# Nanobody design against the XisI-like fdxN element excision controlling factor protein from Cyanophyceae

Target sequence: METLTYKQLIQDIIQNYADKHPQNQPIETQIVFDPQNHHYLLLYVGWEGEKQIYGCPIHVDIKDNKFWIQRDFTEEGIASQLLEAGVSKENIVLGFRSPFNRQFTDFAAS

Starting nanobody (VHH), numbered sequentially like the target: QVKLEESGGGSVQTGGSLRLTCAASGRTSSIVAMGWFRQAPGKEREFVSGILRKFSVTGYADSVKGRFTISRDNAKNTVDLQMNSLKPEDTAIYYCAAQKVVGDFEDEEGYDYWGQGTQVTVSS

Backbone model:
């Protein structure tokens, strides 16, 4: 079970990032929110000349009332924004790090 | 180390409006969320509304959705509750509360600071 506030917070963070970082056509910004299965993503999709653009700068899951940051290519940092909102370090997991390496962070290992 | 003071309570007729203000003072940088609870005579205190201080996240009890609006002014360290279309069942003491760590808005045990309350009375 997850905190309703957590769902709202991550959606607000991702939406604000998308609003501040518009992409030039033909690259599309896609926001994918799945609050039922707890997946929150931002994607860039398109082409730059002959180079396909397909990237996911933000992917956060909510599992067991914790934010799992699976991918974060933002300069601001998703973890730092969650801390600023008042989320305890124990409720943040750096999912992009291996389980072993998470032990050496200030955040939760699982 | 944080003091919360409610104001704006009073008496109105059914269908009227009131605006409550909660002013926070002291170490207000430690507050991440604020909310309103109310307690009617003979009832347990219940959640009304909540808001994060730095993000666009709000919550409302089902009984007040569409009638009450919570807002904040971080420069003044205040949170307001605009109460429209008031009913006699909204009669209660309204308490401001604040969280140091974000959690569910409706969880009373997650609030670290509480105001003394302000009376709202809605007459028929």
């Amino acid at each position: 079970m997850e905190t309703l506030t957590y769902k709202q917070l991550i959606q607000d963070i991702i939406q604000n990032y998308a609003d501040k970082h518009p992409q030039n056509q033909p690259i599309e910004t896609q926001i994918v929110f799945d609050p039922q299965n707890h997946h929150y993503l931002l994607l860039y999709v398109g082409w730059e000349g002959e180079k396909q653009i397909y990237g996911c700068p933000i992917h956060v899951d909510i599992k067991d009332n914790k934010f799992w940051i699976q991918r974060d290519f933002t300069e601001e940092g998703i973890a730092s924004q969650l801390l600023e909102a008042g989320v305890s370090k124990e409720n943040i997991v750096l999912g992009f790090r291996s389980p072993f390496n998470r032990q050496f962070t200030d955040f939760a290992a699982s | 180390q944080v003091k919360l003071e409610e104001s704006g309570g009073g008496s109105v007729q059914t269908g009227g409006s009131l605006r409550l203000t909660c002013a926070a003072s002291g170490r207000t940088s430690s507050i991440v969320a604020m909310g309103w609870f109310r307690q009617a005579p003979g009832k347990e205190r219940e959640f009304v509304s909540g808001i994060l201080r730095k993000f666009s996240v709000t919550g409302y009890a089902d009984s007040v959705k569409g009638r009450f609006t919570i807002s904040r002014d971080n420069a003044k360290n205040t949170v307001d509750l605009q109460m429209n279309s008031l009913k006699p069942e909204d009669t209660a003491i309204y308490y401001c509360a604040a969280q140091k760590v974000v959690g569910d808005f409706e969880d009373e045990e997650g609030y670290d600071y509480w105001g003394q309350g302000t009376q709202v009375t809605v007459s028929s």

All structures and binding changes were predicted by a computational model, and none was measured.

## Trial 1: positions 55 and 102

When introduced into this binder, threonine in place of Phe55 and phenylalanine in place of Val102 severely impaired predicted binding. In CDR2, Phe55 had rested against target Leu9, Ile13, Glu84 and Ala85. In CDR3, Val102 had met target Gly86 and Val87, with a backbone-to-backbone hydrogen bond to Gly86. The variant could not be placed reliably, so neither edit could be singled out, and the starting design remained the parent sequence.

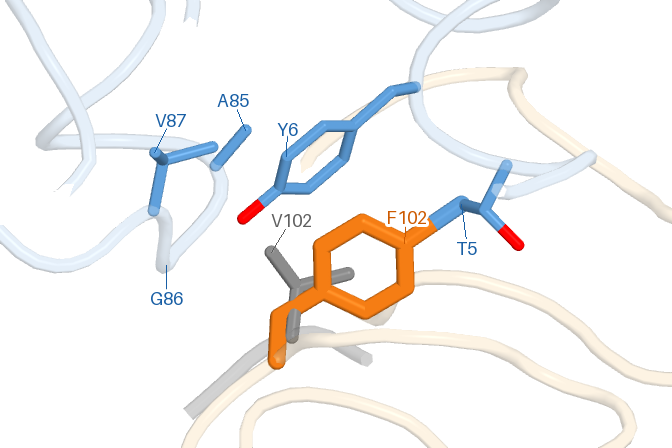
Phenylalanine (orange) in place of Val102 (gray), with target Thr5, Tyr6, Ala85, Gly86 and Val87 in blue. Here and below, any dashes link polar atoms that lie close in one sampled model; a bond that most other predictions lack is treated as absent in the text.

## Trial 2: positions 53 and 102

The change to lysine in place of Arg53 and leucine in place of Val102 helped predicted binding. Neither residue at CDR2 position 53 made lasting contact. Leu102 kept the bond to target Gly86 and reached Thr5, Tyr6 and Ala85, so its longer nonpolar side chain may have filled the site better, although it was not tested alone. Binder Asp104 gained a hydrogen bond to the target's Thr5 backbone, while binder Leu52 lost its packing there. Both edits entered the parent sequence.

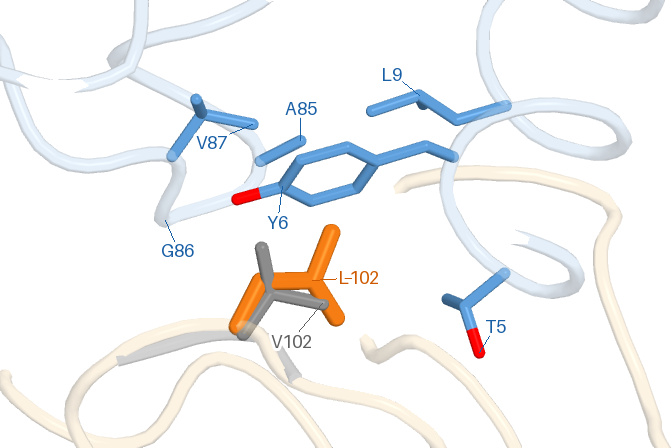
Leucine in place of Val102, with target Thr5, Tyr6, Ala85 and Gly86.

## Trial 3: positions 57 and 101

The variant with isoleucine in place of Val57 and asparagine in place of Val101 lost predicted affinity. CDR2 residue 57 extended its contact from target Gln8 to Leu9 and Asp12, and Asn101 in CDR3 hydrogen-bonded to target Ser88, which valine had only grazed. However, binder Ser56 lost its backbone hydrogen bond to target Asp12, perhaps displaced by its larger neighbour. Both edits were dropped.

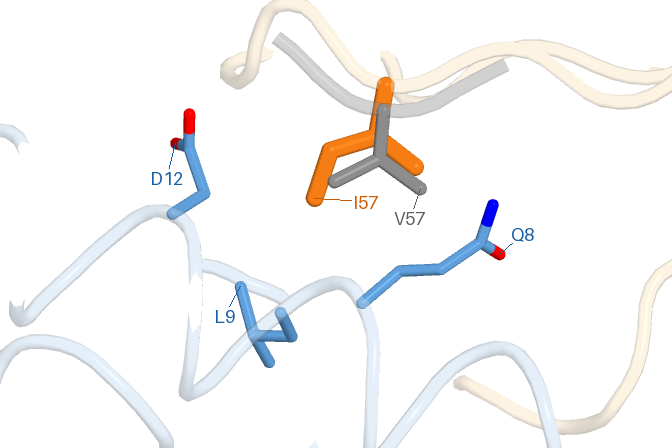
Isoleucine in place of Val57, with target Gln8, Leu9 and Asp12.

## Trial 4: positions 32 and 103

Introduced together, tyrosine in place of Val32 and glutamine in place of Gly103 impaired modelled binding. Tyr32 in CDR1 added target Glu84 to valine's contacts with Ala85 and Gly86. Gln103 in CDR3, like glycine, only brushed target Thr5. The contacts did not explain the loss, and the parent sequence stood.

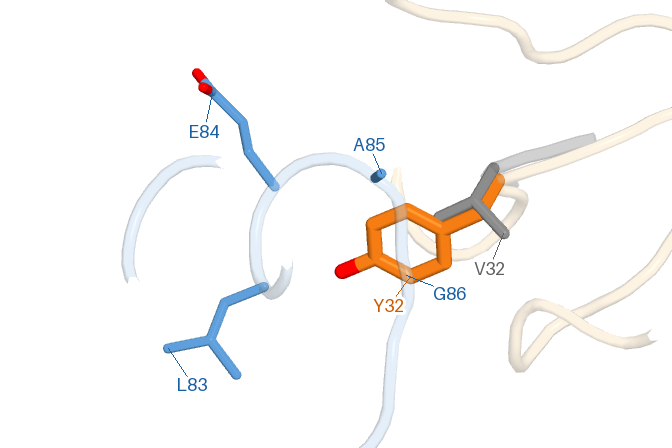
Tyrosine in place of Val32, with target Glu84, Ala85 and Gly86.

## Trial 5: position 105

The change to alanine in place of Phe105 hurt predicted binding. This CDR3 residue's light contact with target Thr5 disappeared, as did binder Asp104's hydrogen bonds to the backbone of target Leu4 and Thr5. A bulky side chain here may have helped hold the loop in position. The edit was not kept.

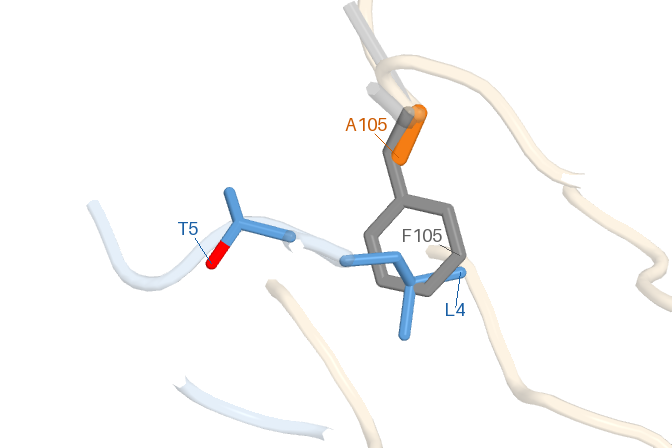
Alanine in place of Phe105, with target Leu4 and Thr5.

## Trial 6: position 106

The variant with leucine in place of Glu106 about matched the parent sequence in predicted affinity. Neither side chain at this CDR3 position engaged the target consistently, which probably explained why removing the charge mattered little. Glu106 stayed.

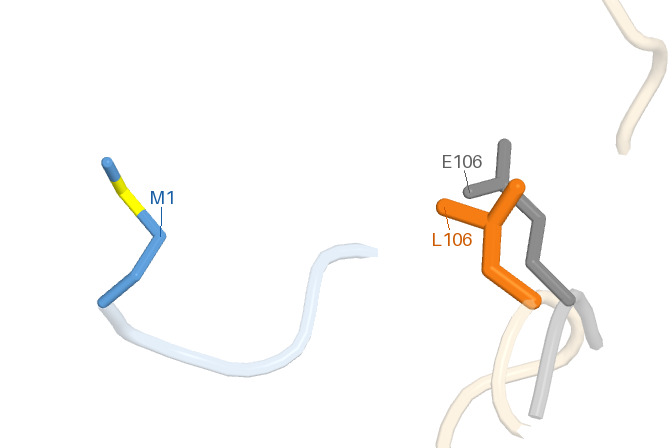
Leucine in place of Glu106, with target Met1.

## Trial 7: positions 55 and 105

In this binder, valine in place of Phe55 and glutamine in place of Phe105 weakened computed binding. Val55 retained target Leu9 but no longer reached Ile13, Gln81 or Ala85. Gln105 gained packing and a backbone hydrogen bond at target Thr5, but binder Ser56 and Asp104 lost bonds to target Asp12 and Leu4, respectively. Losing the broad ring at 55 was a plausible but unisolated cause. Neither edit was kept.

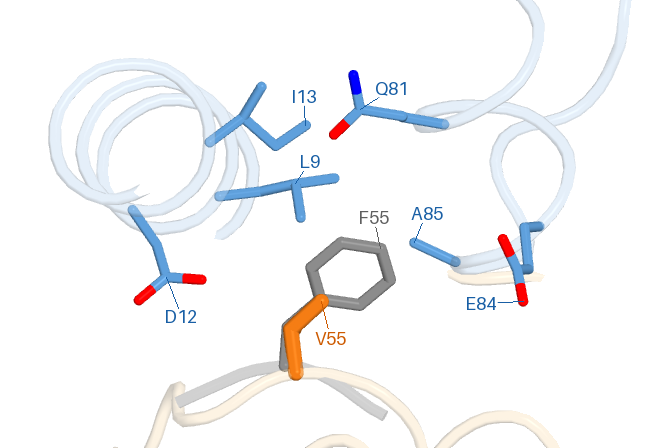
Valine in place of Phe55, with target Leu9, Ile13, Gln81 and Ala85.

## Trial 8: positions 56 and 104

The change to proline in place of Ser56 and asparagine in place of Asp104 helped predicted binding. Proline, which lacks a backbone NH, traded serine's hydrogen bond to target Asp12 for packing against it, and binder Val57 also met Asp12. The proline ring may have stiffened CDR2 in a useful shape. Asn104 still bonded to the backbone of target Leu4 and Thr5, and lay against Thr3. This trial could not separate the edits, and both joined the parent sequence.

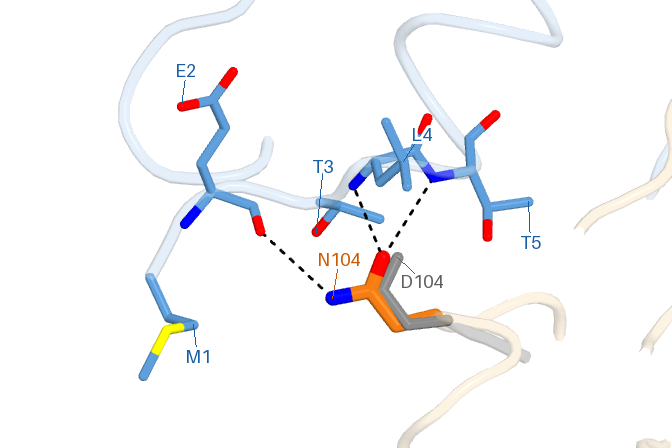
Asparagine in place of Asp104, with target Thr3, Leu4 and Thr5.

## Trial 9: position 57

The variant with alanine in place of Val57 suffered a large loss of predicted affinity. Alanine still touched target Gln8, but exchanged packing against Asp12 for a backbone hydrogen bond, and binder Thr58 lost its backbone bond to Gln8. Valine's branched side chain may have been the right size to seat CDR2 along this helix. It was retained.

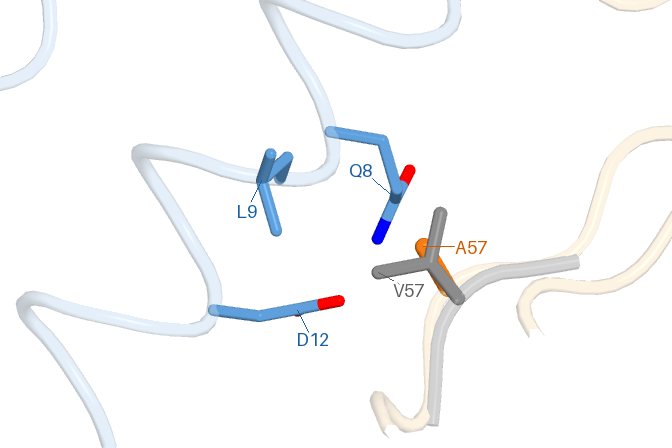
Alanine in place of Val57, with target Gln8, Leu9 and Asp12.

## Trial 10: position 101

When introduced into this binder, glutamate in place of Val101 had little effect on predicted binding. Valine had skimmed target Gly86 and Ser88, whereas glutamate hydrogen-bonded to Ser88. Such a bond at the edge of an interface may do little more than replace one to water. The parent sequence was unchanged.

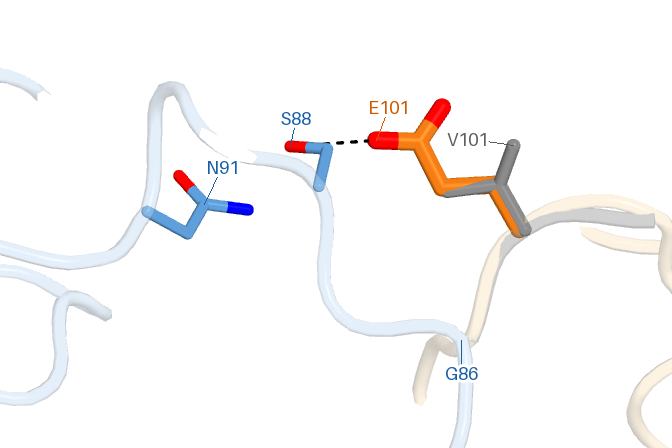
Glutamate in place of Val101, with target Gly86 and Ser88.

## Trial 11: position 105

The change to leucine in place of Phe105 helped modelled binding. In the current parent sequence, phenylalanine already lay against target Thr5 and made a backbone hydrogen bond to it. Leucine did the same, while binder Val57 lost contact with target Asp12. The contacts did not account for the gain, though leucine may have supplied nonpolar bulk in a better shape. Leu105 was carried forward.

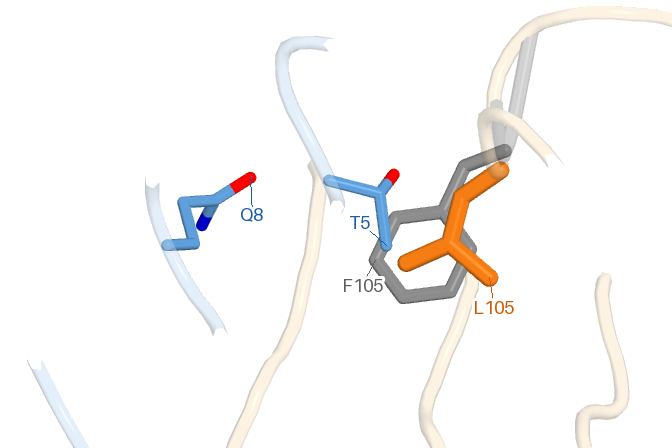
Leucine in place of Phe105, with target Thr5 and Gln8.

## Trial 12: positions 103 and 104

The variant with alanine in place of Gly103 and aspartate in place of Asn104 showed about the same predicted affinity. Residue 103 remained in marginal contact with target Thr5, and aspartate reproduced asparagine's packing against target Thr3 and hydrogen bond to Thr5. An added methyl group and a negative charge thus seemed tolerated together, but neither was adopted.

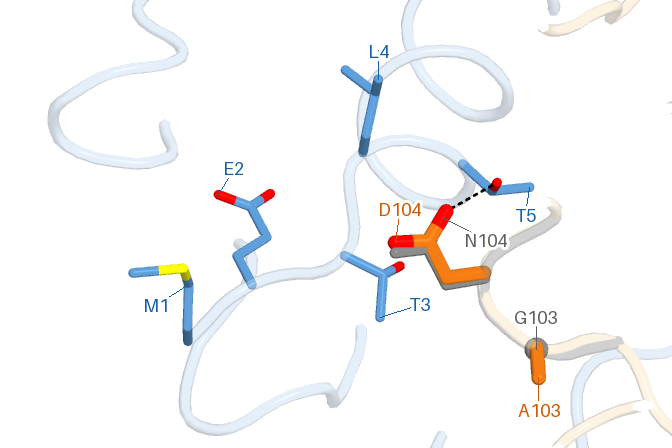
Alanine in place of Gly103 and aspartate in place of Asn104, with target Thr3, Leu4 and Thr5.

## Trial 13: position 52

Once introduced, aspartate in place of Leu52 greatly impaired predicted binding. The CDR2 leucine had only lightly touched target Thr5, Leu9 and Ala85, yet the variant had no dependable binding position. A charge beside this largely nonpolar patch was probably costly to strip of water, or it may have disturbed the loop. Leu52 stayed.

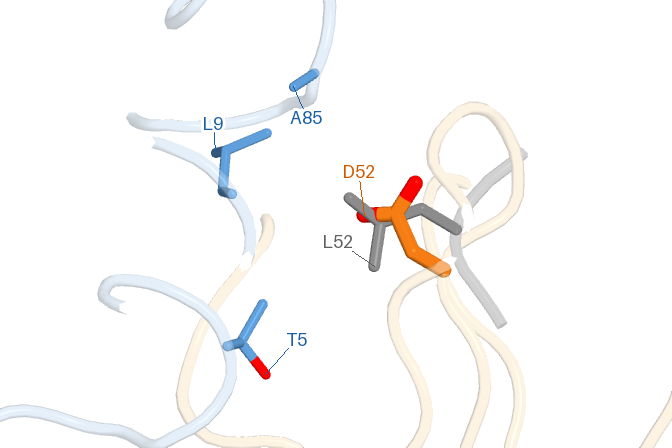
Aspartate in place of Leu52, with target Thr5, Leu9 and Ala85.

## Trial 14: position 102

The change to proline in place of Leu102 badly hurt computed binding. Leucine had nestled among target Thr5, Tyr6, Ala85, Gly86 and Val87 while bonding backbone to backbone with Gly86. The variant's placement was uncertain. Proline has a shorter reach, restricts the backbone and cannot donate a hydrogen bond, any of which could have mattered. It was discarded.

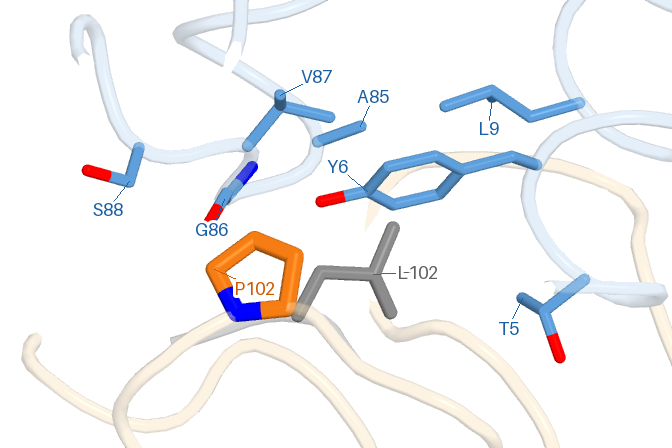
Proline in place of Leu102, laid onto the earlier design's pose, with target Thr5, Tyr6, Ala85, Gly86 and Val87.

## Trial 15: position 55

The variant with leucine in place of Phe55 lost much of its predicted affinity. The ring had spanned target Leu9 and Ile13 on one side and Gln81, Glu84 and Ala85 on the other. With leucine, the model settled on no trustworthy complex. Hydrophobicity alone seemed insufficient, suggesting that the broad, flat aromatic shape mattered. Phe55 remained.

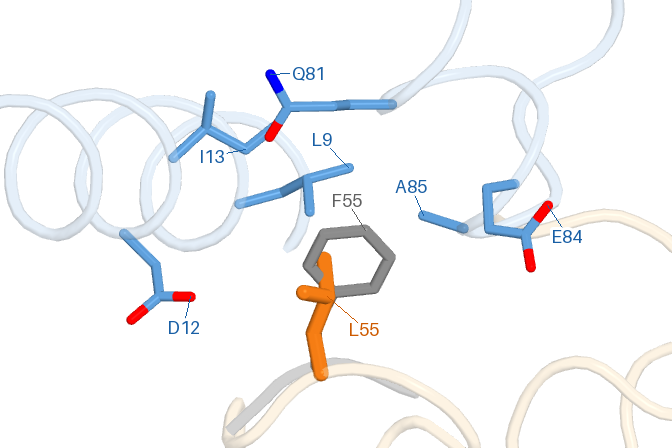
Leucine in place of Phe55, with target Leu9, Ile13, Gln81, Glu84 and Ala85.

## Trial 16: position 102

When introduced into this binder, alanine in place of Leu102 sharply impaired predicted binding. Alanine kept the contact and backbone bond with target Gly86 but lost Thr5, Tyr6, Ala85 and Val87. Binder Leu52 and Val57 now met target Thr5, while binder Asn104 lost its bond to it. The backbone bond apparently could not suffice without a side chain filling the site. Leu102 was retained.

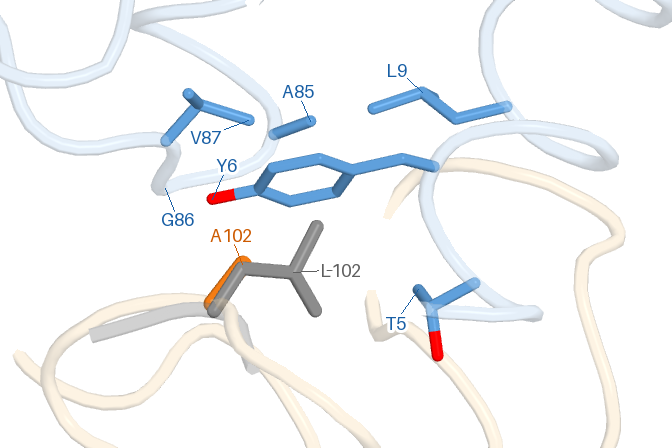
Alanine in place of Leu102, with target Thr5, Tyr6, Ala85, Gly86 and Val87.

## Trial 17: position 104

The change to aspartate in place of Asn104 was roughly neutral for predicted binding. Both similarly shaped side chains lay against target Thr3 and hydrogen-bonded to Thr5. This suggested that Pro56 had supplied the gain in trial 8, although the parent sequence had since acquired Leu105. Asn104 stayed.

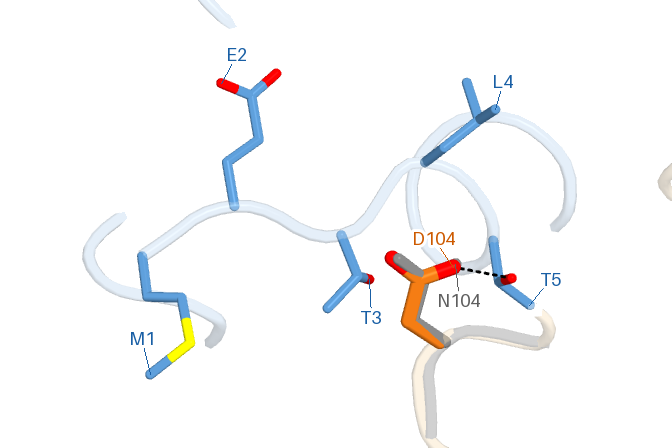
Aspartate in place of Asn104, with target Thr3, Leu4 and Thr5.

## Final design

The best design was the trial 11 variant, carrying Lys53, Pro56, Leu102, Asn104 and Leu105. It was predicted to bind far better than the start, with a confidently modelled interface.

Final sequence: QVKLEESGGGSVQTGGSLRLTCAASGRTSSIVAMGWFRQAPGKEREFVSGILKKFPVTGYADSVKGRFTISRDNAKNTVDLQMNSLKPEDTAIYYCAAQKVLGNLEDEEGYDYWGQGTQVTVSS

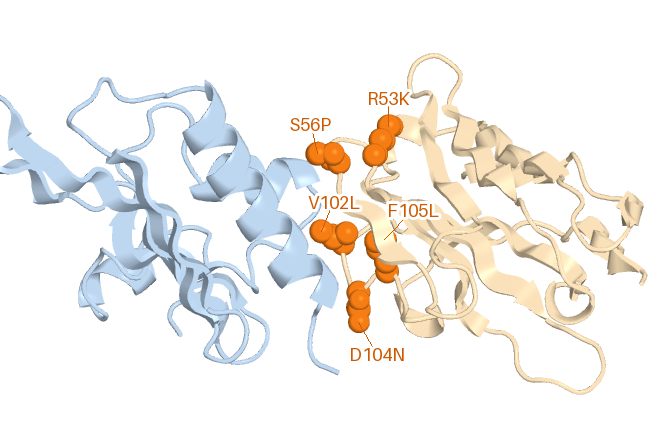
The whole final complex, with the target pale blue, the binder pale orange and side chains that differ from the start as orange spheres.

## What the predictions favored

The predictions favored nonpolar side chains bridging the target's N-terminal helix and its stretch from Gln81 to Val87. Binder positions 55 and 102 carried this interface: phenylalanine at 55 across target Leu9, Ile13 and Ala85, and leucine at 102 against target Thr5 and Tyr6, with its backbone bonded to Gly86.

Around them, the binder did best with valine at 57 beside target Gln8, proline at 56 against Asp12 and leucine at 105 against Thr5. Binder position 104 accepted either asparagine or aspartate as a hydrogen-bonding partner for target Thr5, and the single edits at 101 and 106 made little difference.

The predictions argued against smaller side chains at binder positions 55, 57 and 102, proline at 102, alanine at 105 and a negative charge at 52. Larger residues at 32 and 103 lowered predicted binding when tried together, and added contacts were no guarantee of a gain.